Target, a DUF5615 domain-containing protein from the PVC group: MKKVLIDECLPRRLIRDLHHYHVSTVPQRGWAGKKDSELLELASAEFDVFVTLDSNLAFQQNVSLLSLGIVVMHVKSSRYESLQPLIPSLVSTIENSVPGTVSDIG

Starting design, a 71-residue minibinder: QSPIEKAEAFVDKLYDLAWKLIKESDSEEDLEEFLKIYKEASEYGEFFYELTEEYEQLMRMLRRVKRRRQQ

Computed backbone of the complex, before any changes:
């Protein structure tokens, strides 16, 4: 069962759509406010997939060195209703995630 | 215009600004406008039960923006 970390900028309602995975959020782990590189190293030690809206995080870090797969959701708004159409793609992408890769959905 | 409708309009504006700040990140004017609207929204709907999750998400986005400015 994959362990999924949800970035702090994503709506909490997203957790319910990922109920087949072990899901945590950045605030739940006490990692809110950490530097991007520190966050990714902490996530890599404990999670299989990190889901974010922020392509700058994925672009500016050397993800290929991590044991973490990163999923970037491309939407017009971070509101939950804007994410809903992408949830099937999100689930498929999490299931097929490969360590050290960045996957873009949307 | 009812108080909840006005609060929802404020929330819509805040999401637009928060999104712009996350994706583009460099406008001091947009950050100041976000904070101004957030303060105004507290008069109309920051504490509406129906919008609690939205306001909490928006504050997390703002925290991300502030963290990036300090790096």
């Amino acid at each position: 069962m994959k362990k999924v970390l949800i970035d702090e900028c994503l709506p909490r309602r997203l957790i319910r759509d990922l109920h087949h995975y072990h899901v945590s959020t950045v605030p739940q782990r006490g990692w809110a406010g950490k530097k991007d590189s520190e966050l990714l190293e902490l996530a890599s030690a404990e999670f299989d997939v990190f889901v974010t809206l922020d392509s700058n995080l994925a672009f500016q870090q050397n993800v290929s060195l991590l044991s973490l797969g990163i999923v970037v959701m491309h939407v017009k708004s971070s509101r939950y209703e804007s994410l809903q159409p992408l949830i099937p793609s999100l689930v498929s992408t999490i299931e097929n995630s490969v360590p050290g890769t960045v996957s873009d959905i949307g | 215009q009812s108080p909840i409708e006005k609060a929802e309009a404020f929330v819509d504006k805040l999401y637009d600004l928060a999104w712009k700040l996350i994706k583009e990140s460099d406008s001091e004017e947009d950050l100041e406008e976000f904070l101004k609207i957030y303060k105004e929204a507290s008069e109309y709907g920051e504490f509406f039960y129906e919008l609690t999750e939205e306001y909490e998400q928006l504050m997390r986005m703002l925290r991300r923006v502030k963290r990036r400015r300090q790096q």

The site on the target is mostly loops. It includes the stretch from D7 to P11, the acids D36 and D54, and a run from V75 to R79. The binder lays helix 3 across the acidic part and helix 1 beside V75 to R79. All structures here are models, so every effect on binding is a prediction. Each round mutates the running best binder and is compared with it.

## Round 1: A18V and I22L

Both mutations fall in helix 1, where A18 has no steady target contact and I22 packs against target D54. The pair is superior by the score and becomes the running best. V18 still makes no steady contact, and L22 only grazes target C9 and D54. The contacts do not explain the gain, and neither mutation can be credited alone.

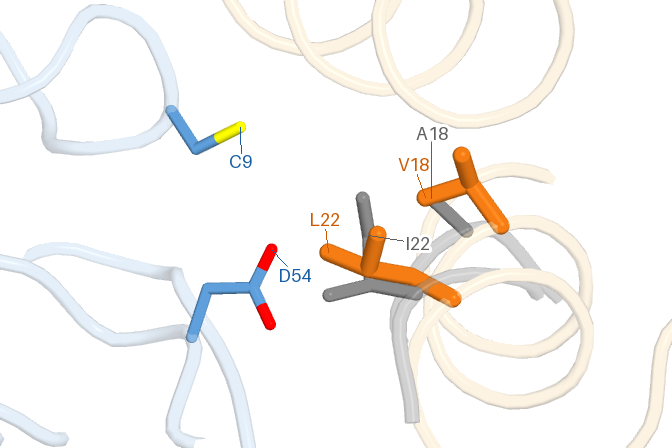
I22L and A18V near target C9 and D54, with old side chains in gray, new ones in orange and target residues in blue. Each close-up shows one of several predicted models, with close polar atoms joined by dashes; the text follows the consensus of the predictions, so the two can differ.

## Round 2: D12L

Binder D12, in helix 1, forms a salt bridge with target R79. With leucine there, the score is essentially unchanged, and the running best stands. L12 packs against R79, whose long side chain offers nonpolar surface as well as charge. That packing may make up for the lost bridge.

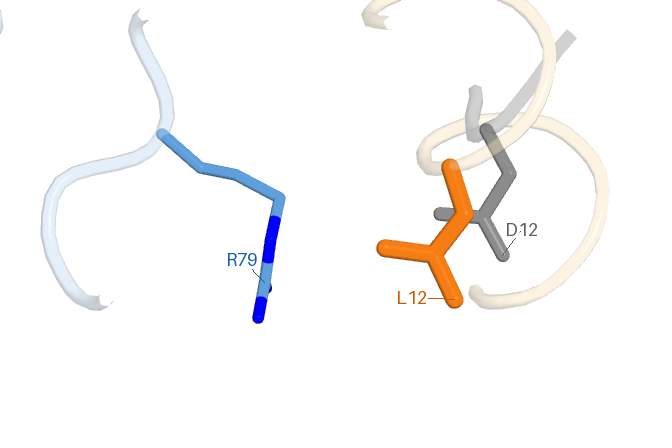
D12L beside target R79.

## Round 3: Q57Y

In helix 3, Q57 hydrogen-bonds to the backbone of target C9 and S78 and to the S78 side chain, and rests against P11. By the score, tyrosine is far inferior. The model cannot place this variant with confidence. A glutamine amide both donates and accepts hydrogen bonds, and a bulky ring probably struggles to link the two loops as well.

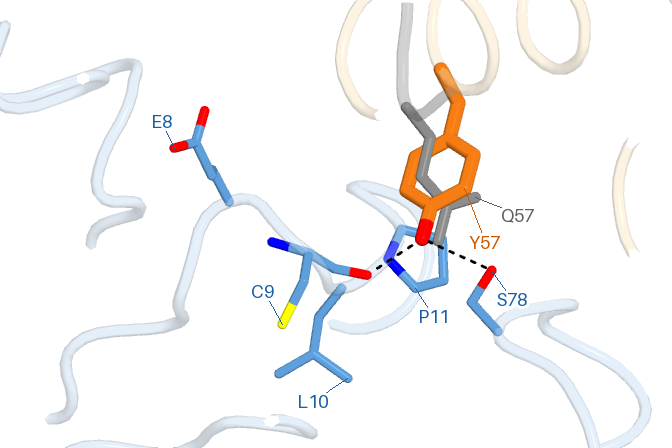
Q57Y with target E8, C9, L10, P11 and S78.

## Round 4: Q57Y and R63K

The same tyrosine now comes with a mutation of R63, a helix 3 residue that pairs with target E8. This variant is also far inferior, and its placement is again uncertain. Q57Y suffices for such a loss, so we learn only that lysine at 63 does not rescue it.

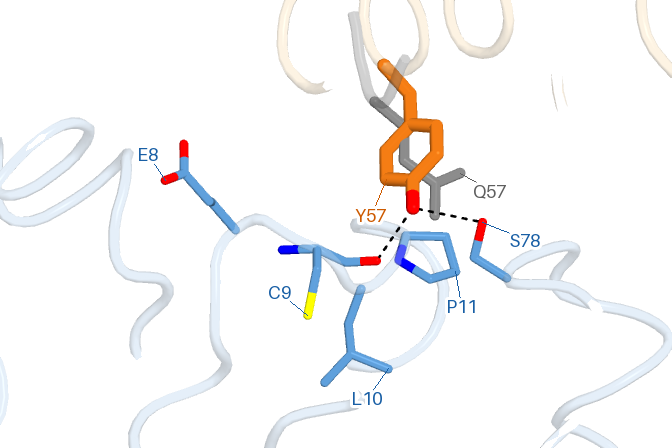
Q57Y from the double mutant, with target E8 to P11 and S78.

## Round 5: D12N and Q57V

Here D12 gives up the charge that pairs with target R79, and Q57 the amide that links target C9 and S78. The score marks the result as far inferior, and no reliable complex emerges. Since position 12 tolerates an uncharged leucine, suspicion falls on valine, whose side chain cannot hydrogen-bond, though it is not tested alone.

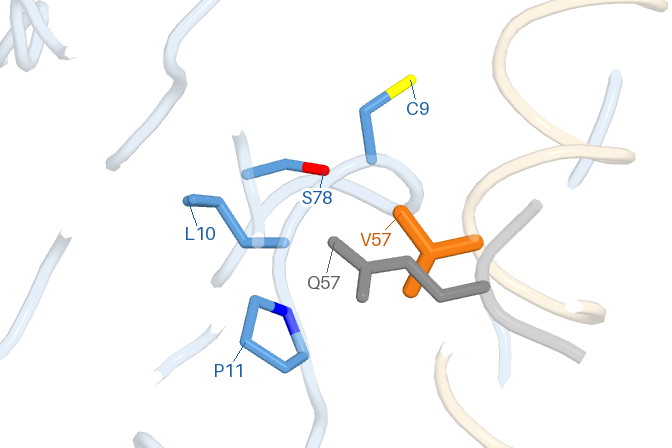
Q57V with target C9, L10, P11 and S78.

## Round 6: R64Y

From helix 3, R64 forms salt bridges with target D7, E8 and D54 and packs against C9. Its replacement is far inferior by the score. Y64 hydrogen-bonds to D7 and D54 and still touches C9, but all three bridges are gone, and binder Q57 loses its bond to the target S78 backbone. A cluster of acids seems to need a positive charge, which a hydroxyl cannot supply.

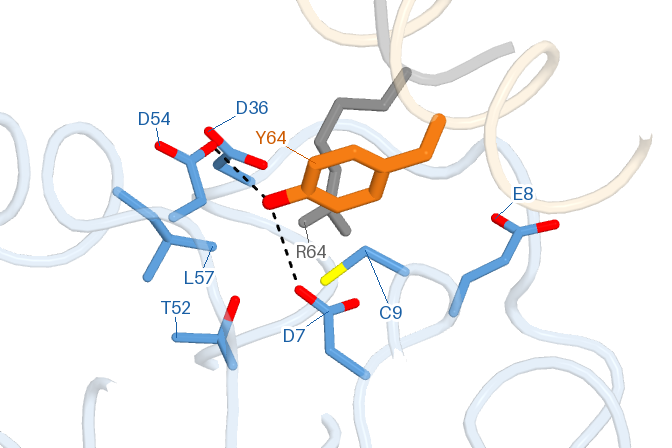
R64Y among target D7, E8, C9, D36 and D54.

## Round 7: W19S and R60K

W19, in helix 1, lies against target V75 to S78. R60, in helix 3, packs on target E8 and hydrogen-bonds to the backbone of E8 and L10. Together the mutations are far inferior, leaving no trustworthy pose. Serine removes most of a nonpolar surface, and lysine offers fewer hydrogen-bond donors than arginine. Either could be responsible.

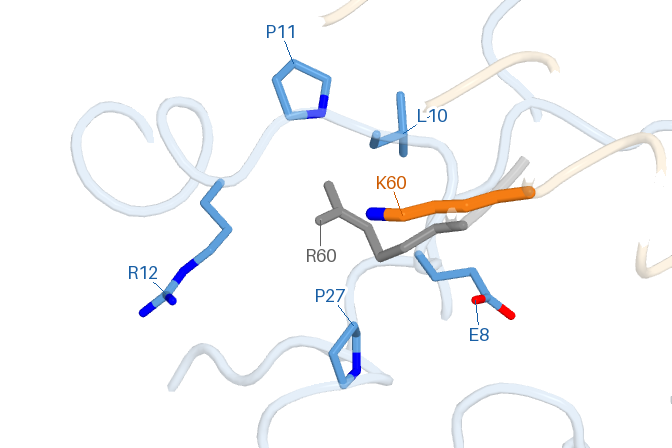
R60K with target E8, L10, P11, R12 and P27.

## Round 8: D12E

This mutation lengthens the acid that pairs with target R79 by one carbon. The score finds little difference, so D12 stays. E12 keeps the bridge and adds packing, and binder E8 also pairs with R79, while binder R67 loses its contacts with target K34. With aspartate, glutamate and leucine about level, position 12 looks permissive.

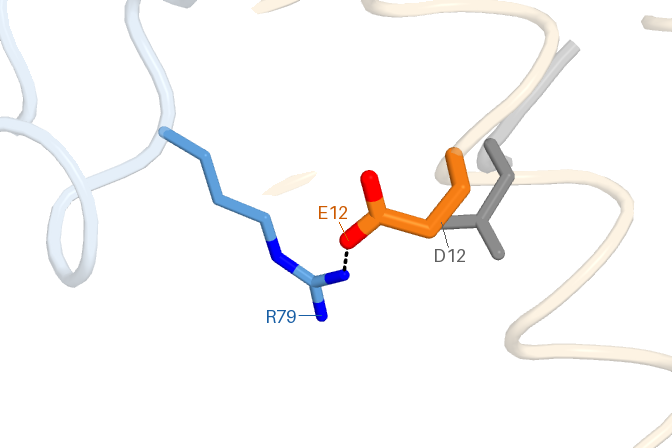
D12E beside target R79.

## Round 9: R67E

Near the end of helix 3, R67 forms a salt bridge with target E8, and both packs against G33 and K34 and bonds to their backbone. Reversing its charge gives an inferior design by the score. E67 still touches G33, but now puts a negative charge near target E8. Repulsion and the lost backbone bonds are the likely costs.

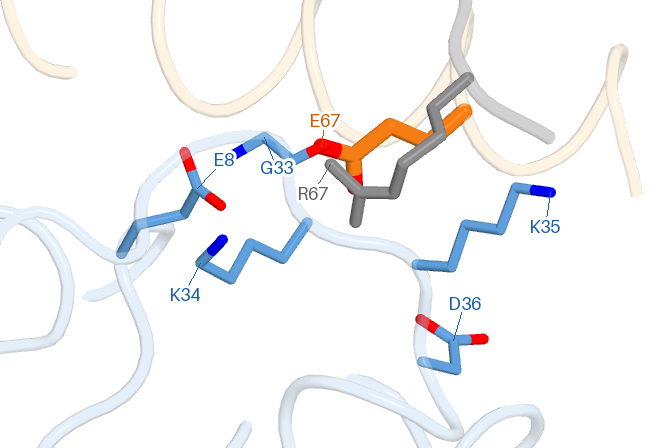
R67E with target E8 and G33 to D36.

## Round 10: E53Q and R67M

E53, in helix 3, packs on target R12 and bonds to its backbone, while R67 holds target E8, G33 and K34. Making both neutral is far inferior by the score, and the model settles on no convincing arrangement. Methionine cannot replace arginine's polar contacts, which may matter, but E53Q could share the blame.

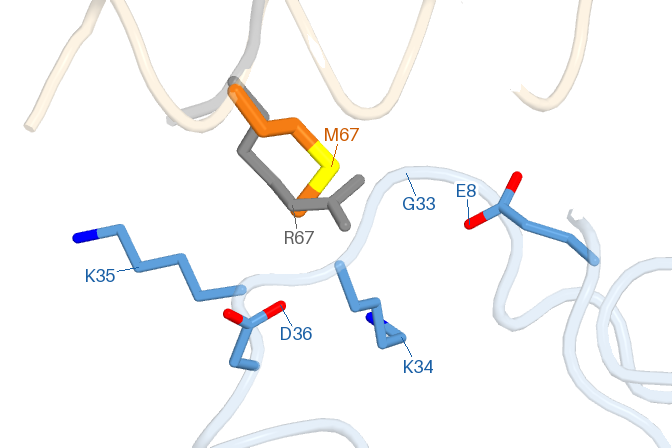
R67M, with the variant laid onto the earlier design's pose, near target E8 and G33 to D36.

## Round 11: W19L and Q57Y

Leucine replaces the tryptophan lying along target V75 to S78, and tyrosine again replaces the glutamine between target C9 and S78. The combination is inferior, though less severely than Q57Y alone. L19 packs on target L53 and S77. Y57 bonds to the C9 backbone and to S78, but lacks glutamine's S78 backbone bond and P11 contact. A smaller residue at 19 may let the binder shift to accommodate the ring.

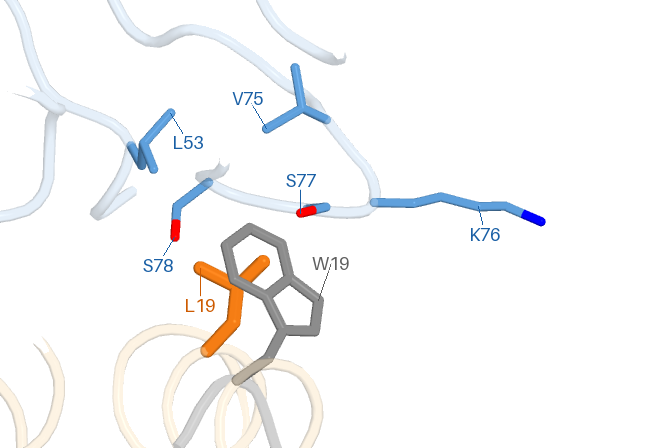
W19L with target L53 and V75 to S78.

## Round 12: E53R and Q57F

Both mutations are in helix 3, where E53 touches target R12 and Q57 bonds to target C9 and S78. By the score this pair is far inferior, and it cannot be positioned reliably. Phenylalanine has no polar group for those bonds, and R53 would bring a positive charge toward target R12 and R13. Both are plausible causes.

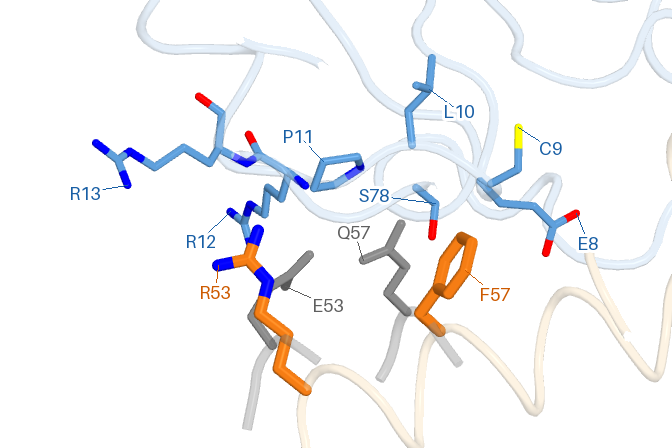
Q57F and E53R with target E8 to R13 and S78.

## Round 13: R67H and R68Y

R67 contacts target E8, G33 and K34, and its neighbor R68 forms salt bridges with target D36 and D54. The double mutant is inferior by the score. H67 makes no lasting contact, and Y68 keeps just a hydrogen bond to D54. Binder R64 trades target D7 for D36. Removing two positive charges from beside these acids probably explains the loss.

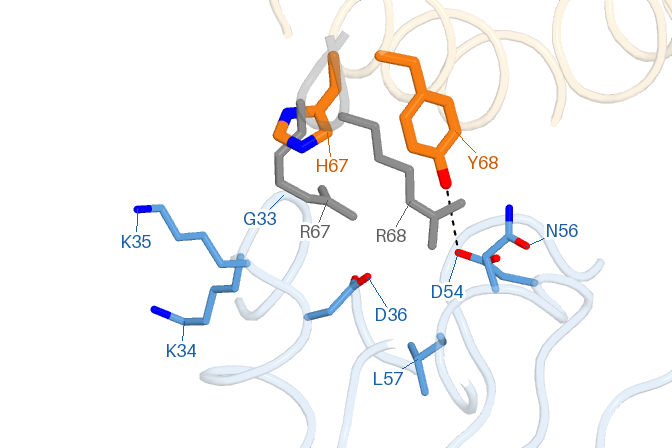
R67H and R68Y with target G33 to D36, D54, N56 and L57.

## Round 14: E53Y and R68G

These mutations replace E53, which touches target R12, and R68, which bridges target D36 and D54. The outcome is far inferior, with no dependable model of the complex. Glycine has no side chain to reach the acids and tends to loosen a helix, but its effect cannot be separated from the tyrosine's.

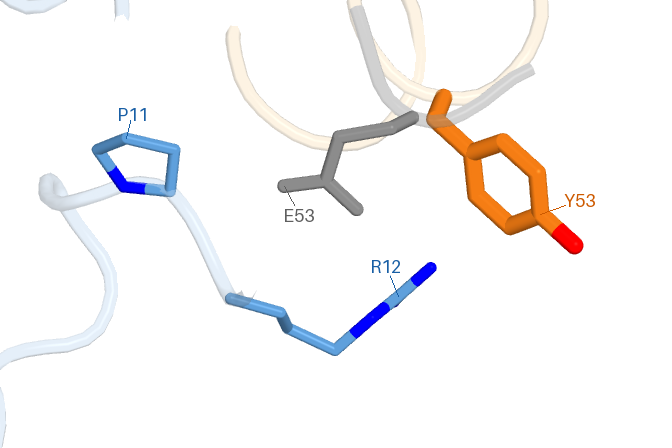
E53Y beside target P11 and R12.

## Round 15: R68F

Now the arginine between target D36 and D54 is mutated alone. The score rates phenylalanine far inferior, and the binder's position is left in doubt. A nonpolar ring offers two carboxylates neither charge nor hydrogen bonds, which likely accounts for the drop.

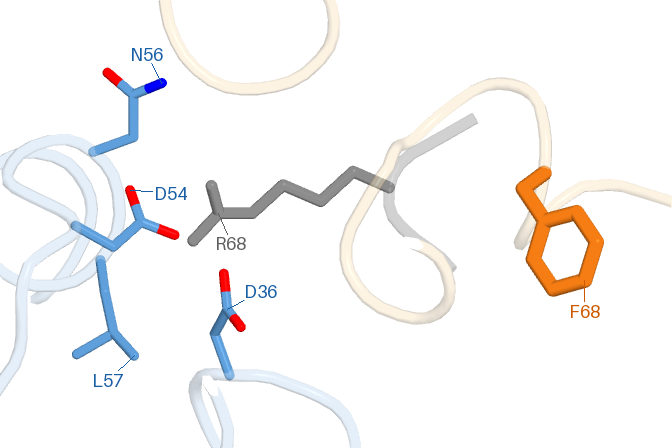
R68F, with the variant laid onto the earlier design's pose, near target D36, D54, N56 and L57.

## Round 16: D16E and W19V

In helix 1, D16 has no steady target contact, while W19 covers target V75 to S78. This pair is superior by the score, and both mutations are carried forward. E16 brushes target K76 and S77, and V19 packs against them. The backbone of binder L22 and K23 now bonds to target N56, although binder E53 and E54 lose bonds to target R12 and R13. Valine may let helix 1 settle differently, but neither mutation is isolated.

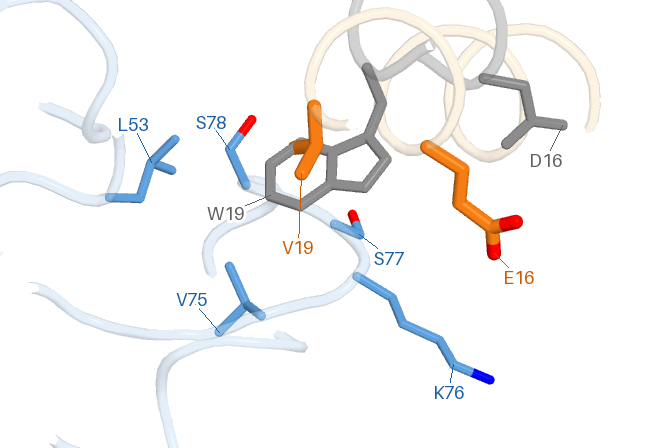
W19V and D16E with target L53 and V75 to S78.

## Round 17: L22K and R67L

In the new running best, L22 bonds through its backbone to target N56, and R67 packs on target K35 and pairs with D36. Mutating both is far inferior by the score. K22 keeps the backbone bond and gains a salt bridge to target D54, but L67 only skims G33, and binder V19 comes away from target K76 and S77. The new bridge apparently cannot offset these losses, which could stem from either mutation.

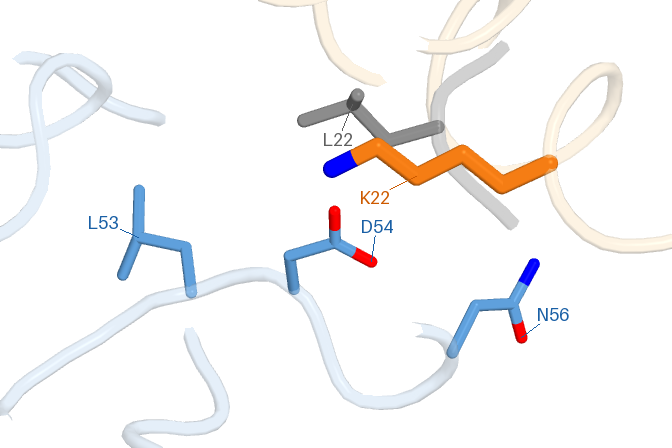
L22K with target L53, D54 and N56.

## Round 18: R68T

R68 still bridges target D36 and D54. Threonine in its place proves far inferior by the score. T68 makes no steady contact, and binder R67 swings from target D36 to E8. As with phenylalanine, the missing charge is the likely problem, and threonine also lacks the reach.

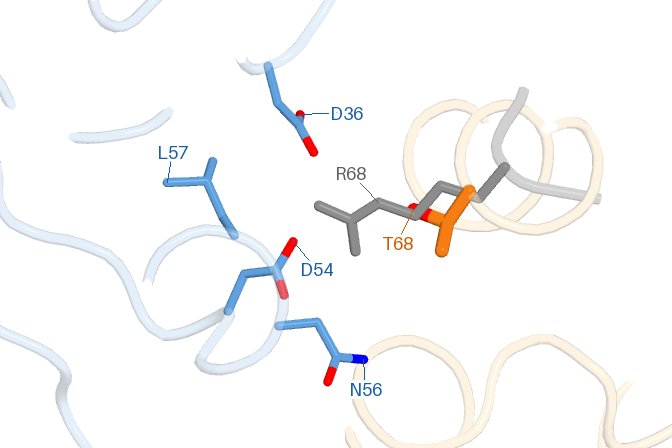
R68T with target D36, D54, N56 and L57.

## Round 19: Y15F

Y15, in helix 1, packs against target S77, S78 and R79. Removing its hydroxyl yields a superior design by the score, and F15 is kept. The ring now packs on R79 only, where binder V11 gains a contact and binder E54 a salt bridge, although E54 also nears the like-charged target E81. The binder may fit more closely around R79 without the hydroxyl.

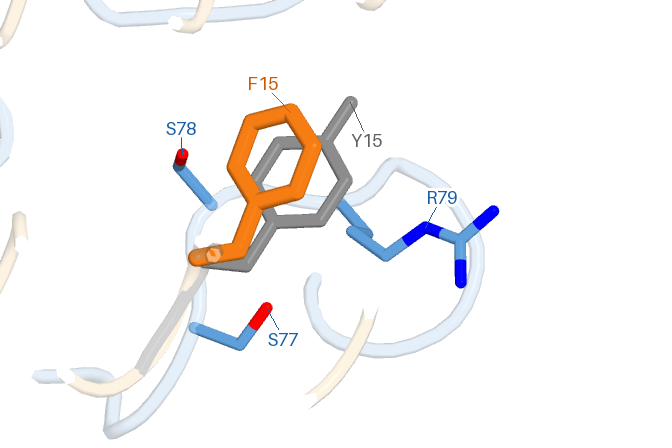
Y15F with target S77, S78 and R79.

## The design and its target

The overall best carries Y15F, D16E, A18V, W19V and I22L, all in helix 1. It is far superior to the start by the score, and its interface is predicted with confidence.

Final design: QSPIEKAEAFVDKLFELVVKLLKESDSEEDLEEFLKIYKEASEYGEFFYELTEEYEQLMRMLRRVKRRRQQ

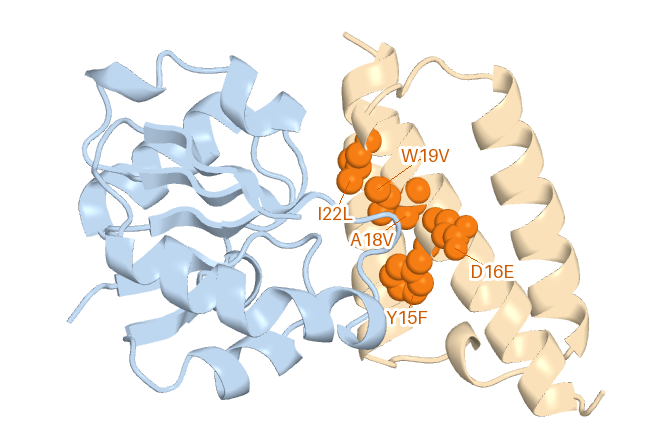
The final complex, with the target pale blue, the binder pale orange and side chains that differ from the start as orange spheres.

The predictions favor keeping the polar face of helix 3. Binder position 57 wants glutamine to link target C9 and S78. Positions 64 and 68 want arginine to meet target D7, E8, D36 and D54, and arginine is also preferred at 67, beside G33 and K34. Aromatic residues at 57, 64 or 68, threonine at 68 and an acid at 67 are best avoided. R60 also bonds to the target backbone, though it is never mutated alone.

Helix 1 has more freedom. The predictions favor phenylalanine at 15 against target R79, and accept either an acid or leucine at 12. Valine at 19, against target K76 and S77, is favored in company with E16, as is leucine at 22 with V18. In these models, the target wants positive charge at its acids, an amide between its loops and moderately sized nonpolar side chains along K76 to R79.